Design review of a minibinder for Mediator subunit 31

The target is Mediator of RNA polymerase II transcription subunit 31.

Target sequence: MDTLPTDDIRFQIELEFIQCLASPSYLNHLAINKYFDDPAFLNYLKYLKYWKKPEYARYVNYPHALTFLDLLDDEKFRQMIAHDTFRDMVHQQQGLHWMHYLNNRTKAKMAAAESE

Starting binder sequence: MSKEEFVEMVEGMSVKELKELFRMMLQDLFGDSFTDSQKTRFANSFSRKELIELIIVFFEKVYLPLQEAANN

Predicted complex (target, then binder):
Amino acid sequence: MDTLPTDDIRFQIELEFIQCLASPSYLNHLAINKYFDDPAFLNYLKYLKYWKKPEYARYVNYPHALTFLDLLDDEKFRQMIAHDTFRDMVHQQQGLHWMHYLNNRTKAKMAAAESE
Amino acid sequence: MSKEEFVEMVEGMSVKELKELFRMMLQDLFGDSFTDSQKTRFANSFSRKELIELIIVFFEKVYLPLQEAANN
Repeated sequence: MDTLPTDDIRFQIELEFIQCLASPSYLNHLAINKYFDDPAFLNYLKYLKYWKKPEYARYVNYPHALTFLDLLDDEKFRQMIAHDTFRDMVHQQQGLHWMHYLNNRTKAKMAAAESE
Repeated sequence: MSKEEFVEMVEGMSVKELKELFRMMLQDLFGDSFTDSQKTRFANSFSRKELIELIIVFFEKVYLPLQEAANN
């Protein structure tokens, strides 16, 4: 619905943050940087649960992100995403992404040479 | 299925069965972000007790609400 400019900006910031929760890399980042040790941050996550209402949930592009809000309430889940093995999986995934970048860069250079 | 029924079922499972269930739940949560080898290695880093606890959290927070929504 229509909102003041600050409310519209807040809506967009909250939506962007919620959608980041679908990223294993972002979840691990929150865990290892001790965001879950901050009671204010945990209260913020509880506040964001209003996005589970249908009138807000329809704007979330990654519906699984809302599932993570519920999971983050649980200390055992928070410990899981902080686990050293989880961190290692996230790092390996990130390594694969930069390998894809290098491969794509190589392909682009080869394609440019062929077009010349 | 109720949470109490689910808990009774998983507490009767072997470690092999728990790891298989845990890997399927990881697939549901994270999709193709991790390979099968990574999910297996991750499952192997937990004790039987830890696997049960996490599987119950997944059921309670993820699957039980979906089950209830489907019944409406």

All structures and binding outcomes here are computed, and none has been tested by experiment.

1. Mutating the binder's glycine 12 to lysine and aspartate 32 to glutamate is predicted to stabilize the complex. Neither position, in helix 1 and a loop respectively, holds a steady contact with the target before or after. Elsewhere, binder Lys61 gains a salt bridge to target Asp73, but the contacts do not explain how these mutations would cause that. Both are kept, and this variant becomes the baseline.

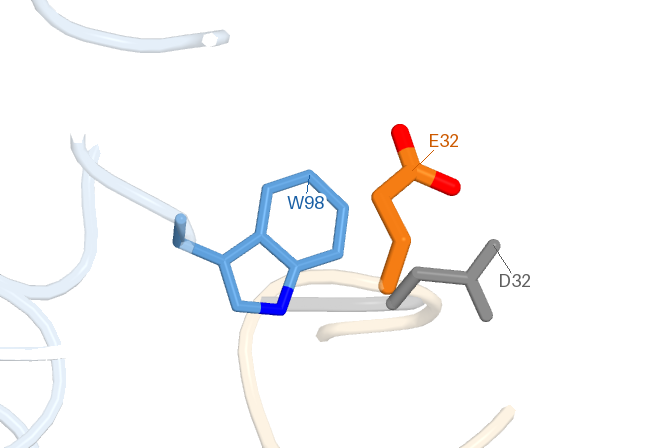
Aspartate 32 to glutamate with target Trp98, showing the old side chain in gray, the new one in orange and the target in blue. The close-ups each come from a single predicted structure, whose polar contacts are dashed; the text follows the consensus of the predictions, so the two can differ.

2. With valine 10 to alanine and leucine 29 to isoleucine, computed binding goes up sharply. Position 10, in helix 1, makes no lasting target contact. In helix 2, Leu29 lies against target Phe68 and Leu71, whereas Ile29 keeps only Phe68, and neighboring binder Phe30 now reaches target Phe77. The branched isoleucine may let that ring settle better, though the alanine could also contribute. Both mutations join the baseline.

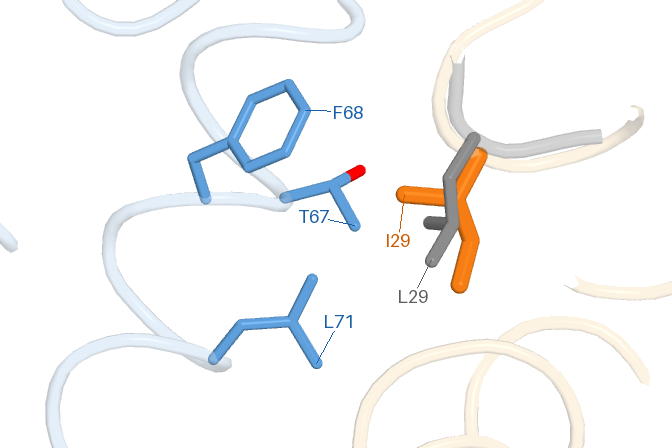
Leucine 29 to isoleucine, with target Thr67, Phe68 and Leu71.

3. Phenylalanine 34 to proline, paired with valine 62 to leucine, has a strongly negative predicted effect. From its loop, Phe34 covers target Pro24, Phe86, Met89 and Val90, while proline meets only Met89 and Gln93. Leu62 in helix 4 retains the valine's partners, target Thr67 and Leu71. Binder Ser45 gains a hydrogen bond to target Thr85, and binder Phe42 leaves target His83. Uncovering the nonpolar patch under Phe34 is the likeliest cost, and the baseline stays.

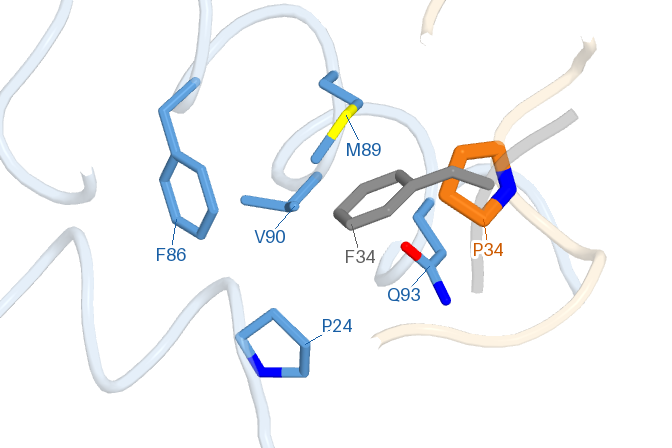
Phenylalanine 34 to proline, with target Pro24, Phe86, Met89, Val90 and Gln93.

4. The variant with phenylalanine 30 to isoleucine and glutamate 53 to glutamine is predicted to bind far more weakly and is dropped. It cannot be placed reliably on the target, so only the old contacts offer clues. Phe30 fills a hydrophobic site formed by target Pro24, Phe68, Phe77, Met80 and Phe86, which isoleucine may be too small to span. Glu53 in helix 4 rests against target Lys76, and neutralizing it could also remove a favorable attraction.

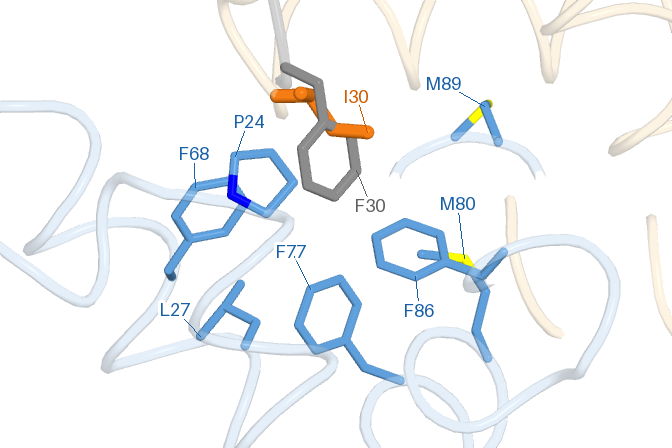
Phenylalanine 30 to isoleucine, with target residues including Pro24, Phe68, Phe77, Met80 and Phe86.

5. Lysine 39 to arginine and phenylalanine 46 to tyrosine are together predicted to destabilize the complex greatly. Lys39 in helix 3 only grazes target Met89, and arginine finds no steady partner. Tyr46 sits in a loop against target His83, as the phenylalanine does, but binder Phe22 loses target Met80. The added hydroxyl might disturb nearby packing, although such modest changes leave the size of the loss unexplained. Neither mutation is kept.

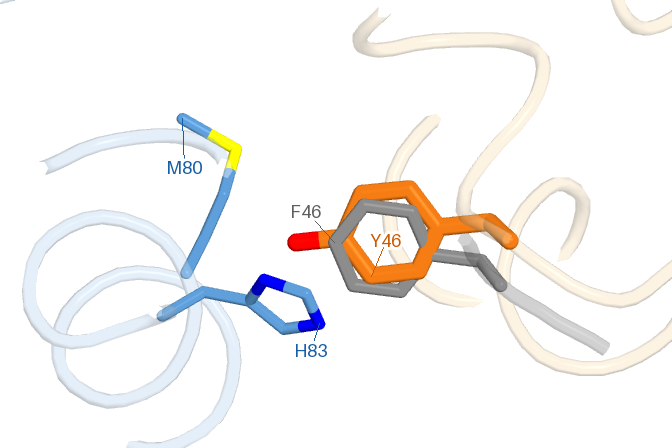
Phenylalanine 46 to tyrosine, with target Met80 and His83.

6. Computed binding goes down steeply with leucine 54 to methionine and lysine 61 to phenylalanine, both in helix 4. The model finds no dependable binding arrangement. In the baseline, which stands, Leu54 touches target Lys76 and Met80, and Lys61 lies along target Leu71. Methionine may fit less snugly than leucine, while phenylalanine puts a nonpolar ring near target aspartates that should favor a positive charge.

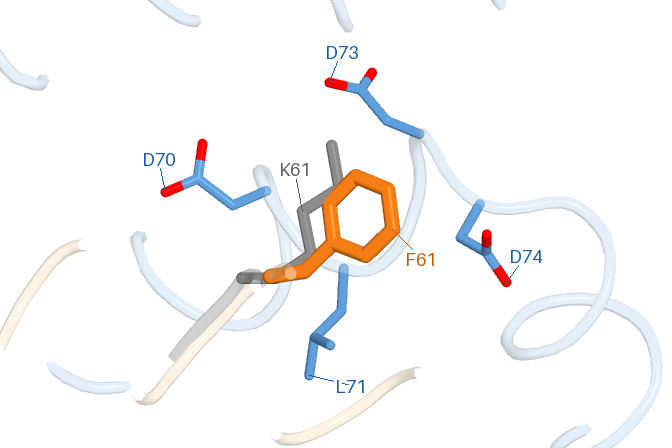
Lysine 61 to phenylalanine, with target Asp70, Leu71, Asp73 and Asp74.

7. For phenylalanine 30 to leucine with phenylalanine 42 to leucine, the predicted effect is heavily negative. Of the hydrophobic site around Phe30, Leu30 reaches only target Phe68. In helix 3, Leu42 holds target Met80, Thr85, Phe86 and Met89 but gives up His83. Binder Phe46 picks up target Met80, while binder Phe34 loses target Phe86. Leucine seems to lack the reach and flat face needed to fill this surface, so the baseline keeps both rings.

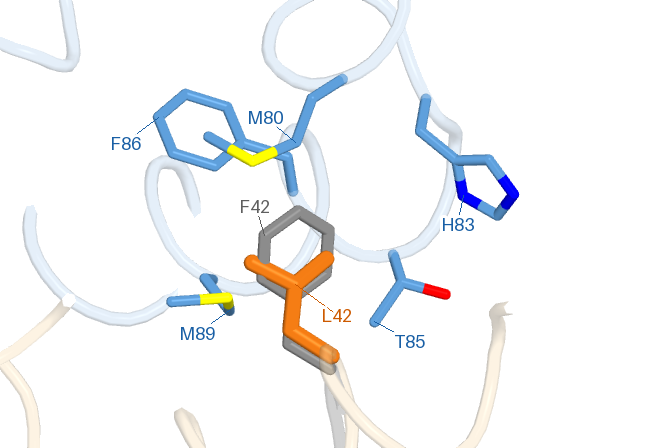
Phenylalanine 42 to leucine, with target Met80, His83, Thr85, Phe86 and Met89.

8. Combining phenylalanine 34 to leucine with leucine 54 to tryptophan is predicted to weaken binding severely, and the variant is set aside. Its position on the target is uncertain. Leucine may cover less of the patch between target Pro24 and Val90, in keeping with the proline in variant 3. Tryptophan may also be too bulky for the space beside target Lys76 and Met80.

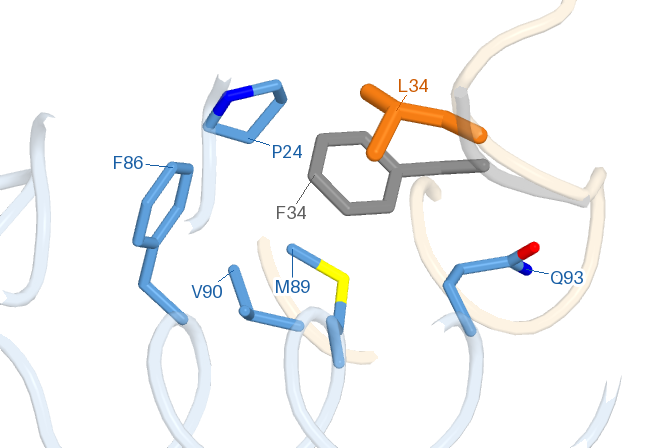
Phenylalanine 34 to leucine, laid onto the baseline pose, with target Pro24, Phe86, Met89, Val90 and Gln93.

9. Phenylalanine 22 to leucine and phenylalanine 42 to histidine send computed binding far down, and neither is carried forward. No trustworthy complex emerges. In the baseline, Phe22 in helix 2 and Phe42 both lean on target Met80, whose flexible, sulfur-containing side chain suits aromatic neighbors. Leucine removes one ring, and histidine makes the other smaller and more polar, probably a poor match for target Phe86 and Met89 too.

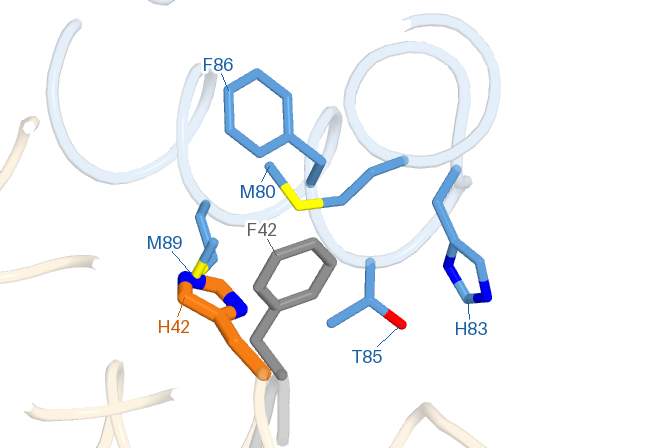
Phenylalanine 42 to histidine, laid onto the baseline pose, with target Met80, His83, Thr85, Phe86 and Met89.

10. With isoleucine 29 to threonine and serine 45 to isoleucine, the binder is predicted to bind much more weakly. Thr29 still meets target Phe68, but brings a hydroxyl and less nonpolar surface to that ring. In helix 3, Ile45 presses on target His83 and Thr85, which serine only brushes, and binder Phe42 loses His83. Poorer packing at 29 or an awkward fit at 45 could be responsible. The baseline is unchanged.

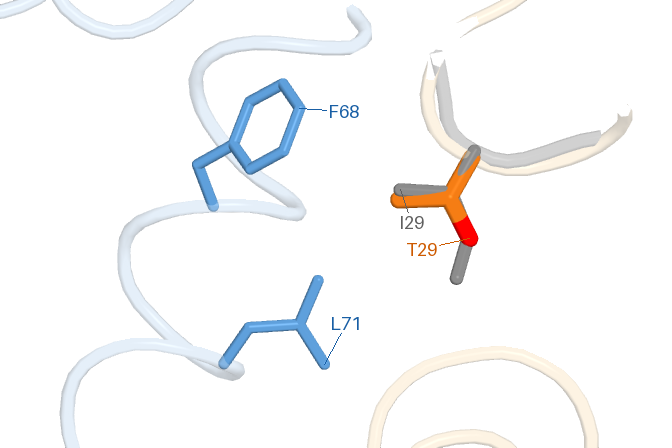
Isoleucine 29 to threonine, with target Phe68 and Leu71.

11. The predicted effect of serine 33 to threonine with glutamine 38 to glutamate is negative, and both are rejected. In the loop, the backbone of Ser33 hydrogen-bonds to target Gln93; Thr33 instead touches target Pro24, which binder Phe34 loses. In helix 3, Glu38 stays against target Met89 but lacks the glutamine's hydrogen bonds to Gln92 and Gln93. A glutamine side chain can both donate and accept hydrogen bonds, whereas a carboxylate only accepts, which may explain their loss.

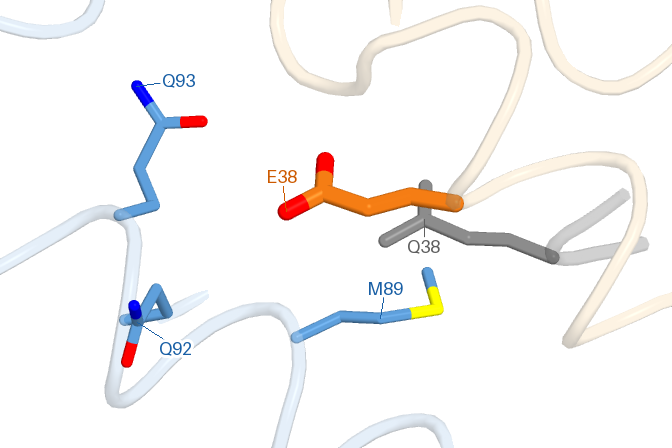
Glutamine 38 to glutamate, with target Met89, Gln92 and Gln93.

12. Serine 33 to tyrosine with serine 45 to leucine leaves computed binding about the same. Tyr33 trades the backbone hydrogen bond for packing against target Pro24, Val90 and Gln93, and Leu45 meets target His83. Meanwhile binder Phe34 loses Pro24, binder Phe42 loses His83, and binder Lys61 comes near the like-charged target Lys49. The new side chains appear to take over surface from their neighbors, so gains and losses may cancel. The baseline is retained.

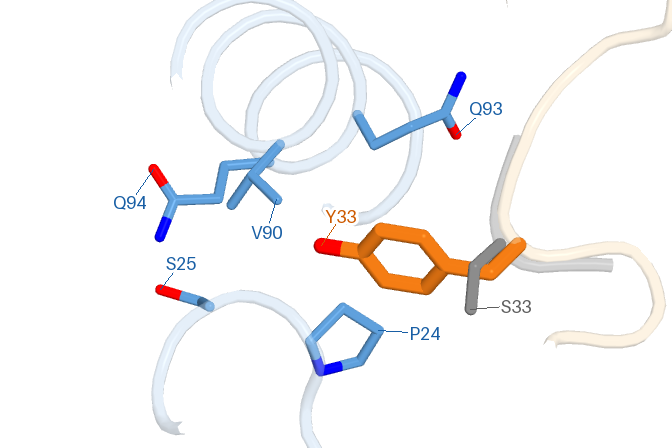
Serine 33 to tyrosine, with target Pro24, Ser25, Val90, Gln93 and Gln94.

13. Valine 57 to tryptophan and phenylalanine 58 to isoleucine, adjacent in helix 4, are predicted to destabilize the complex severely. The variant has no reliable docked position and is discarded. Val57 sits against target Asp74, where tryptophan may be too large. Phe58 spans target Leu71, Phe77 and Met80, and the shorter isoleucine would probably leave a gap there.

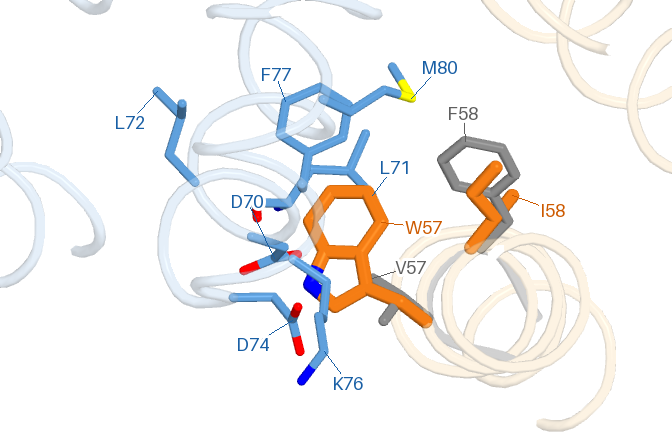
Valine 57 to tryptophan and phenylalanine 58 to isoleucine, laid onto the baseline pose, with target residues including Leu71, Asp74, Phe77 and Met80.

14. Computed binding falls a long way with arginine 41 to lysine and leucine 54 to arginine, so neither is adopted. The modelled placement is again unreliable. Arg41 in helix 3 makes only glancing contact with target Thr85, which leaves position 54 the stronger suspect. Arginine there would put a positive charge beside target Lys76 and replace the nonpolar surface that leucine offers Met80.

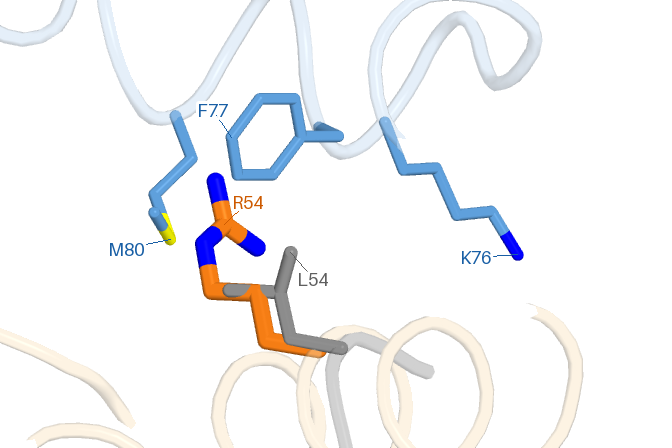
Leucine 54 to arginine, with target Lys76, Phe77 and Met80.

15. The variant carrying isoleucine 29 to valine and phenylalanine 42 to leucine is predicted to bind much more weakly. Val29 keeps target Phe68 and adds a backbone hydrogen bond to target His64. As in variant 7, Leu42 loses target His83 and binder Phe46 gains target Met80. The recurrence suggests that leucine underfills this site even with Phe30 present, though the smaller valine may share the blame. The baseline stands.

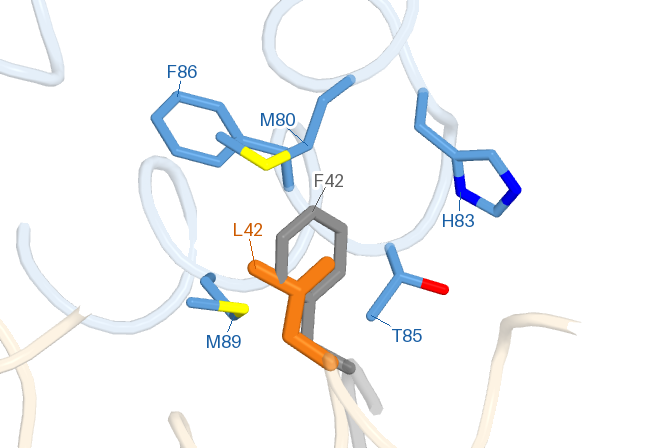
Phenylalanine 42 to leucine, with target Met80, His83, Thr85, Phe86 and Met89.

16. Glutamine 38 to glutamate together with phenylalanine 42 to leucine has a large negative predicted effect, and the pair is dropped. Each mutation has appeared in a variant that still docks, but this combination yields no credible complex. Helix 3 may be unable to lose both its hydrogen bonds to target Gln92 and Gln93 and its aromatic packing around target Phe86 and Met89.

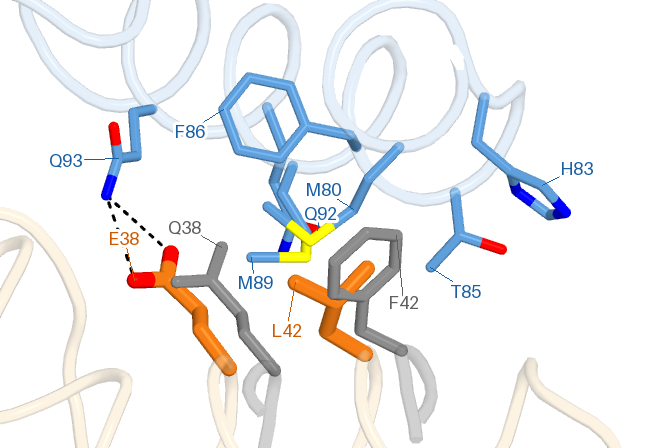
Phenylalanine 42 to leucine and glutamine 38 to glutamate, with target Met80, His83, Thr85, Phe86, Met89, Gln92 and Gln93.

17. Glutamine 38 to aspartate and valine 57 to isoleucine are predicted to destabilize the complex substantially. Asp38, like the glutamate in variant 11, touches target Met89 without hydrogen-bonding to Gln92 or Gln93. Ile57 keeps target Asp74 and adds Lys76. The missing hydrogen bonds are the clearest cause, although the extra bulk at 57 may also hurt. Neither mutation enters the baseline.

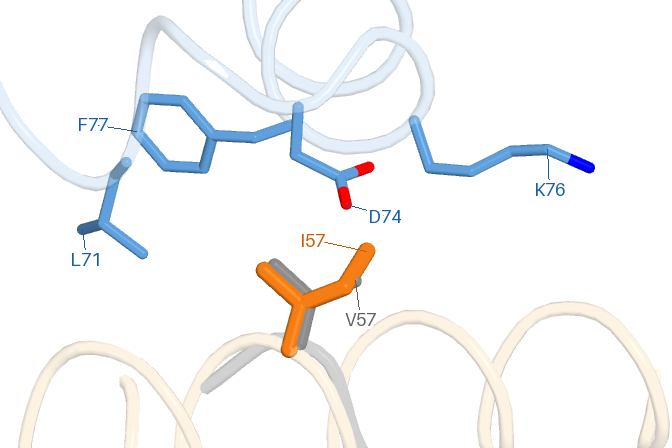
Valine 57 to isoleucine, with target Leu71, Asp74, Lys76 and Phe77.

18. With phenylalanine 58 to tyrosine and lysine 61 to aspartate, computed binding goes down sharply. The binder shifts on the target, and Tyr58 meets target Trp98 instead of Leu71, Phe77 and Met80. Asp61 leaves Leu71 and lies near the like-charged target Asp74. Binder Phe30 also loses target Phe77, and binder Gln38 loses its hydrogen bond to target Gln92. A hydroxyl in a nonpolar site and charge repulsion could each drive the shift. The variant is rejected.

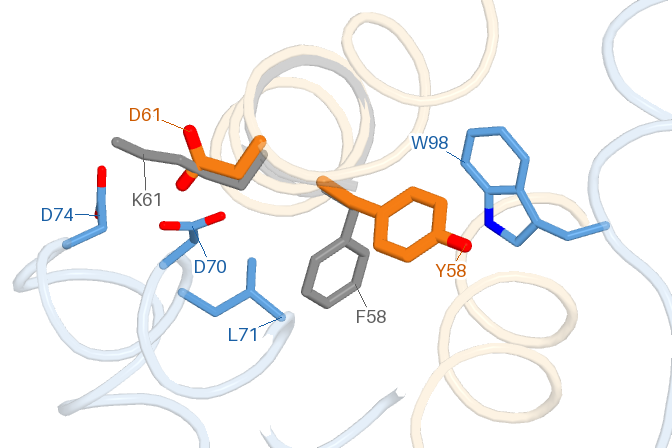
Phenylalanine 58 to tyrosine and lysine 61 to aspartate, with the old binder laid onto the new pose beside target Asp70, Leu71, Asp74 and Trp98.

The best design overall is variant 2, which carries glycine 12 to lysine, aspartate 32 to glutamate, valine 10 to alanine and leucine 29 to isoleucine. It is predicted to bind far more tightly than the starting binder, with a confidently modelled interface.

Final binder sequence: MSKEEFVEMAEKMSVKELKELFRMMLQDIFGESFTDSQKTRFANSFSRKELIELIIVFFEKVYLPLQEAANN

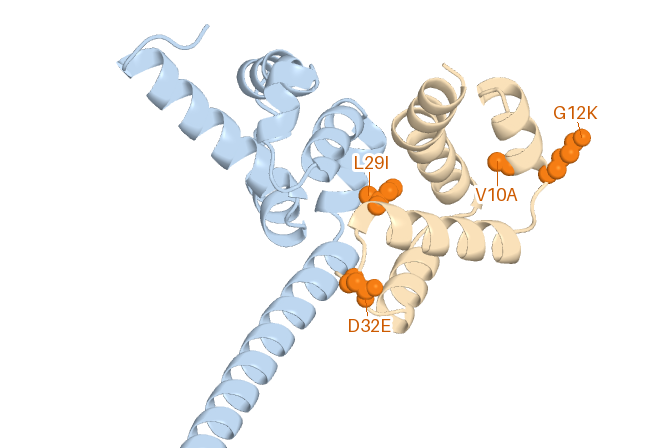
The final complex, with the target in pale blue, the binder in pale orange and the side chains that differ from the start as orange spheres.

The predictions favor a binder that covers this target's hydrophobic face with phenylalanines. Binder Phe30 fills the site between target Pro24, Phe68, Phe77, Met80 and Phe86, while Phe34 and Phe42 extend the cover toward target Met89. Binder Phe58 lies over target Leu71, Phe77 and Met80, with Phe22 also on Met80 and Phe46 on His83. Among the binder's aliphatic residues, the predictions favor isoleucine at 29 against target Phe68, leucine at 54 beside target Lys76 and Met80, and valine at 57 and 62.

At the rim, they favor glutamine at binder position 38 to hydrogen-bond with target Gln92 and Gln93, glutamate at 53 near target Lys76, and lysine at 61 near the target's aspartates. Binder positions 33 and 45 accept tyrosine and leucine together, without predicted gain. Because every variant pairs mutations, these preferences for single positions remain inferences. The changes to avoid are smaller or more polar replacements for the phenylalanines, acidic residues at 38 or 61, and bulky or positively charged side chains at 54.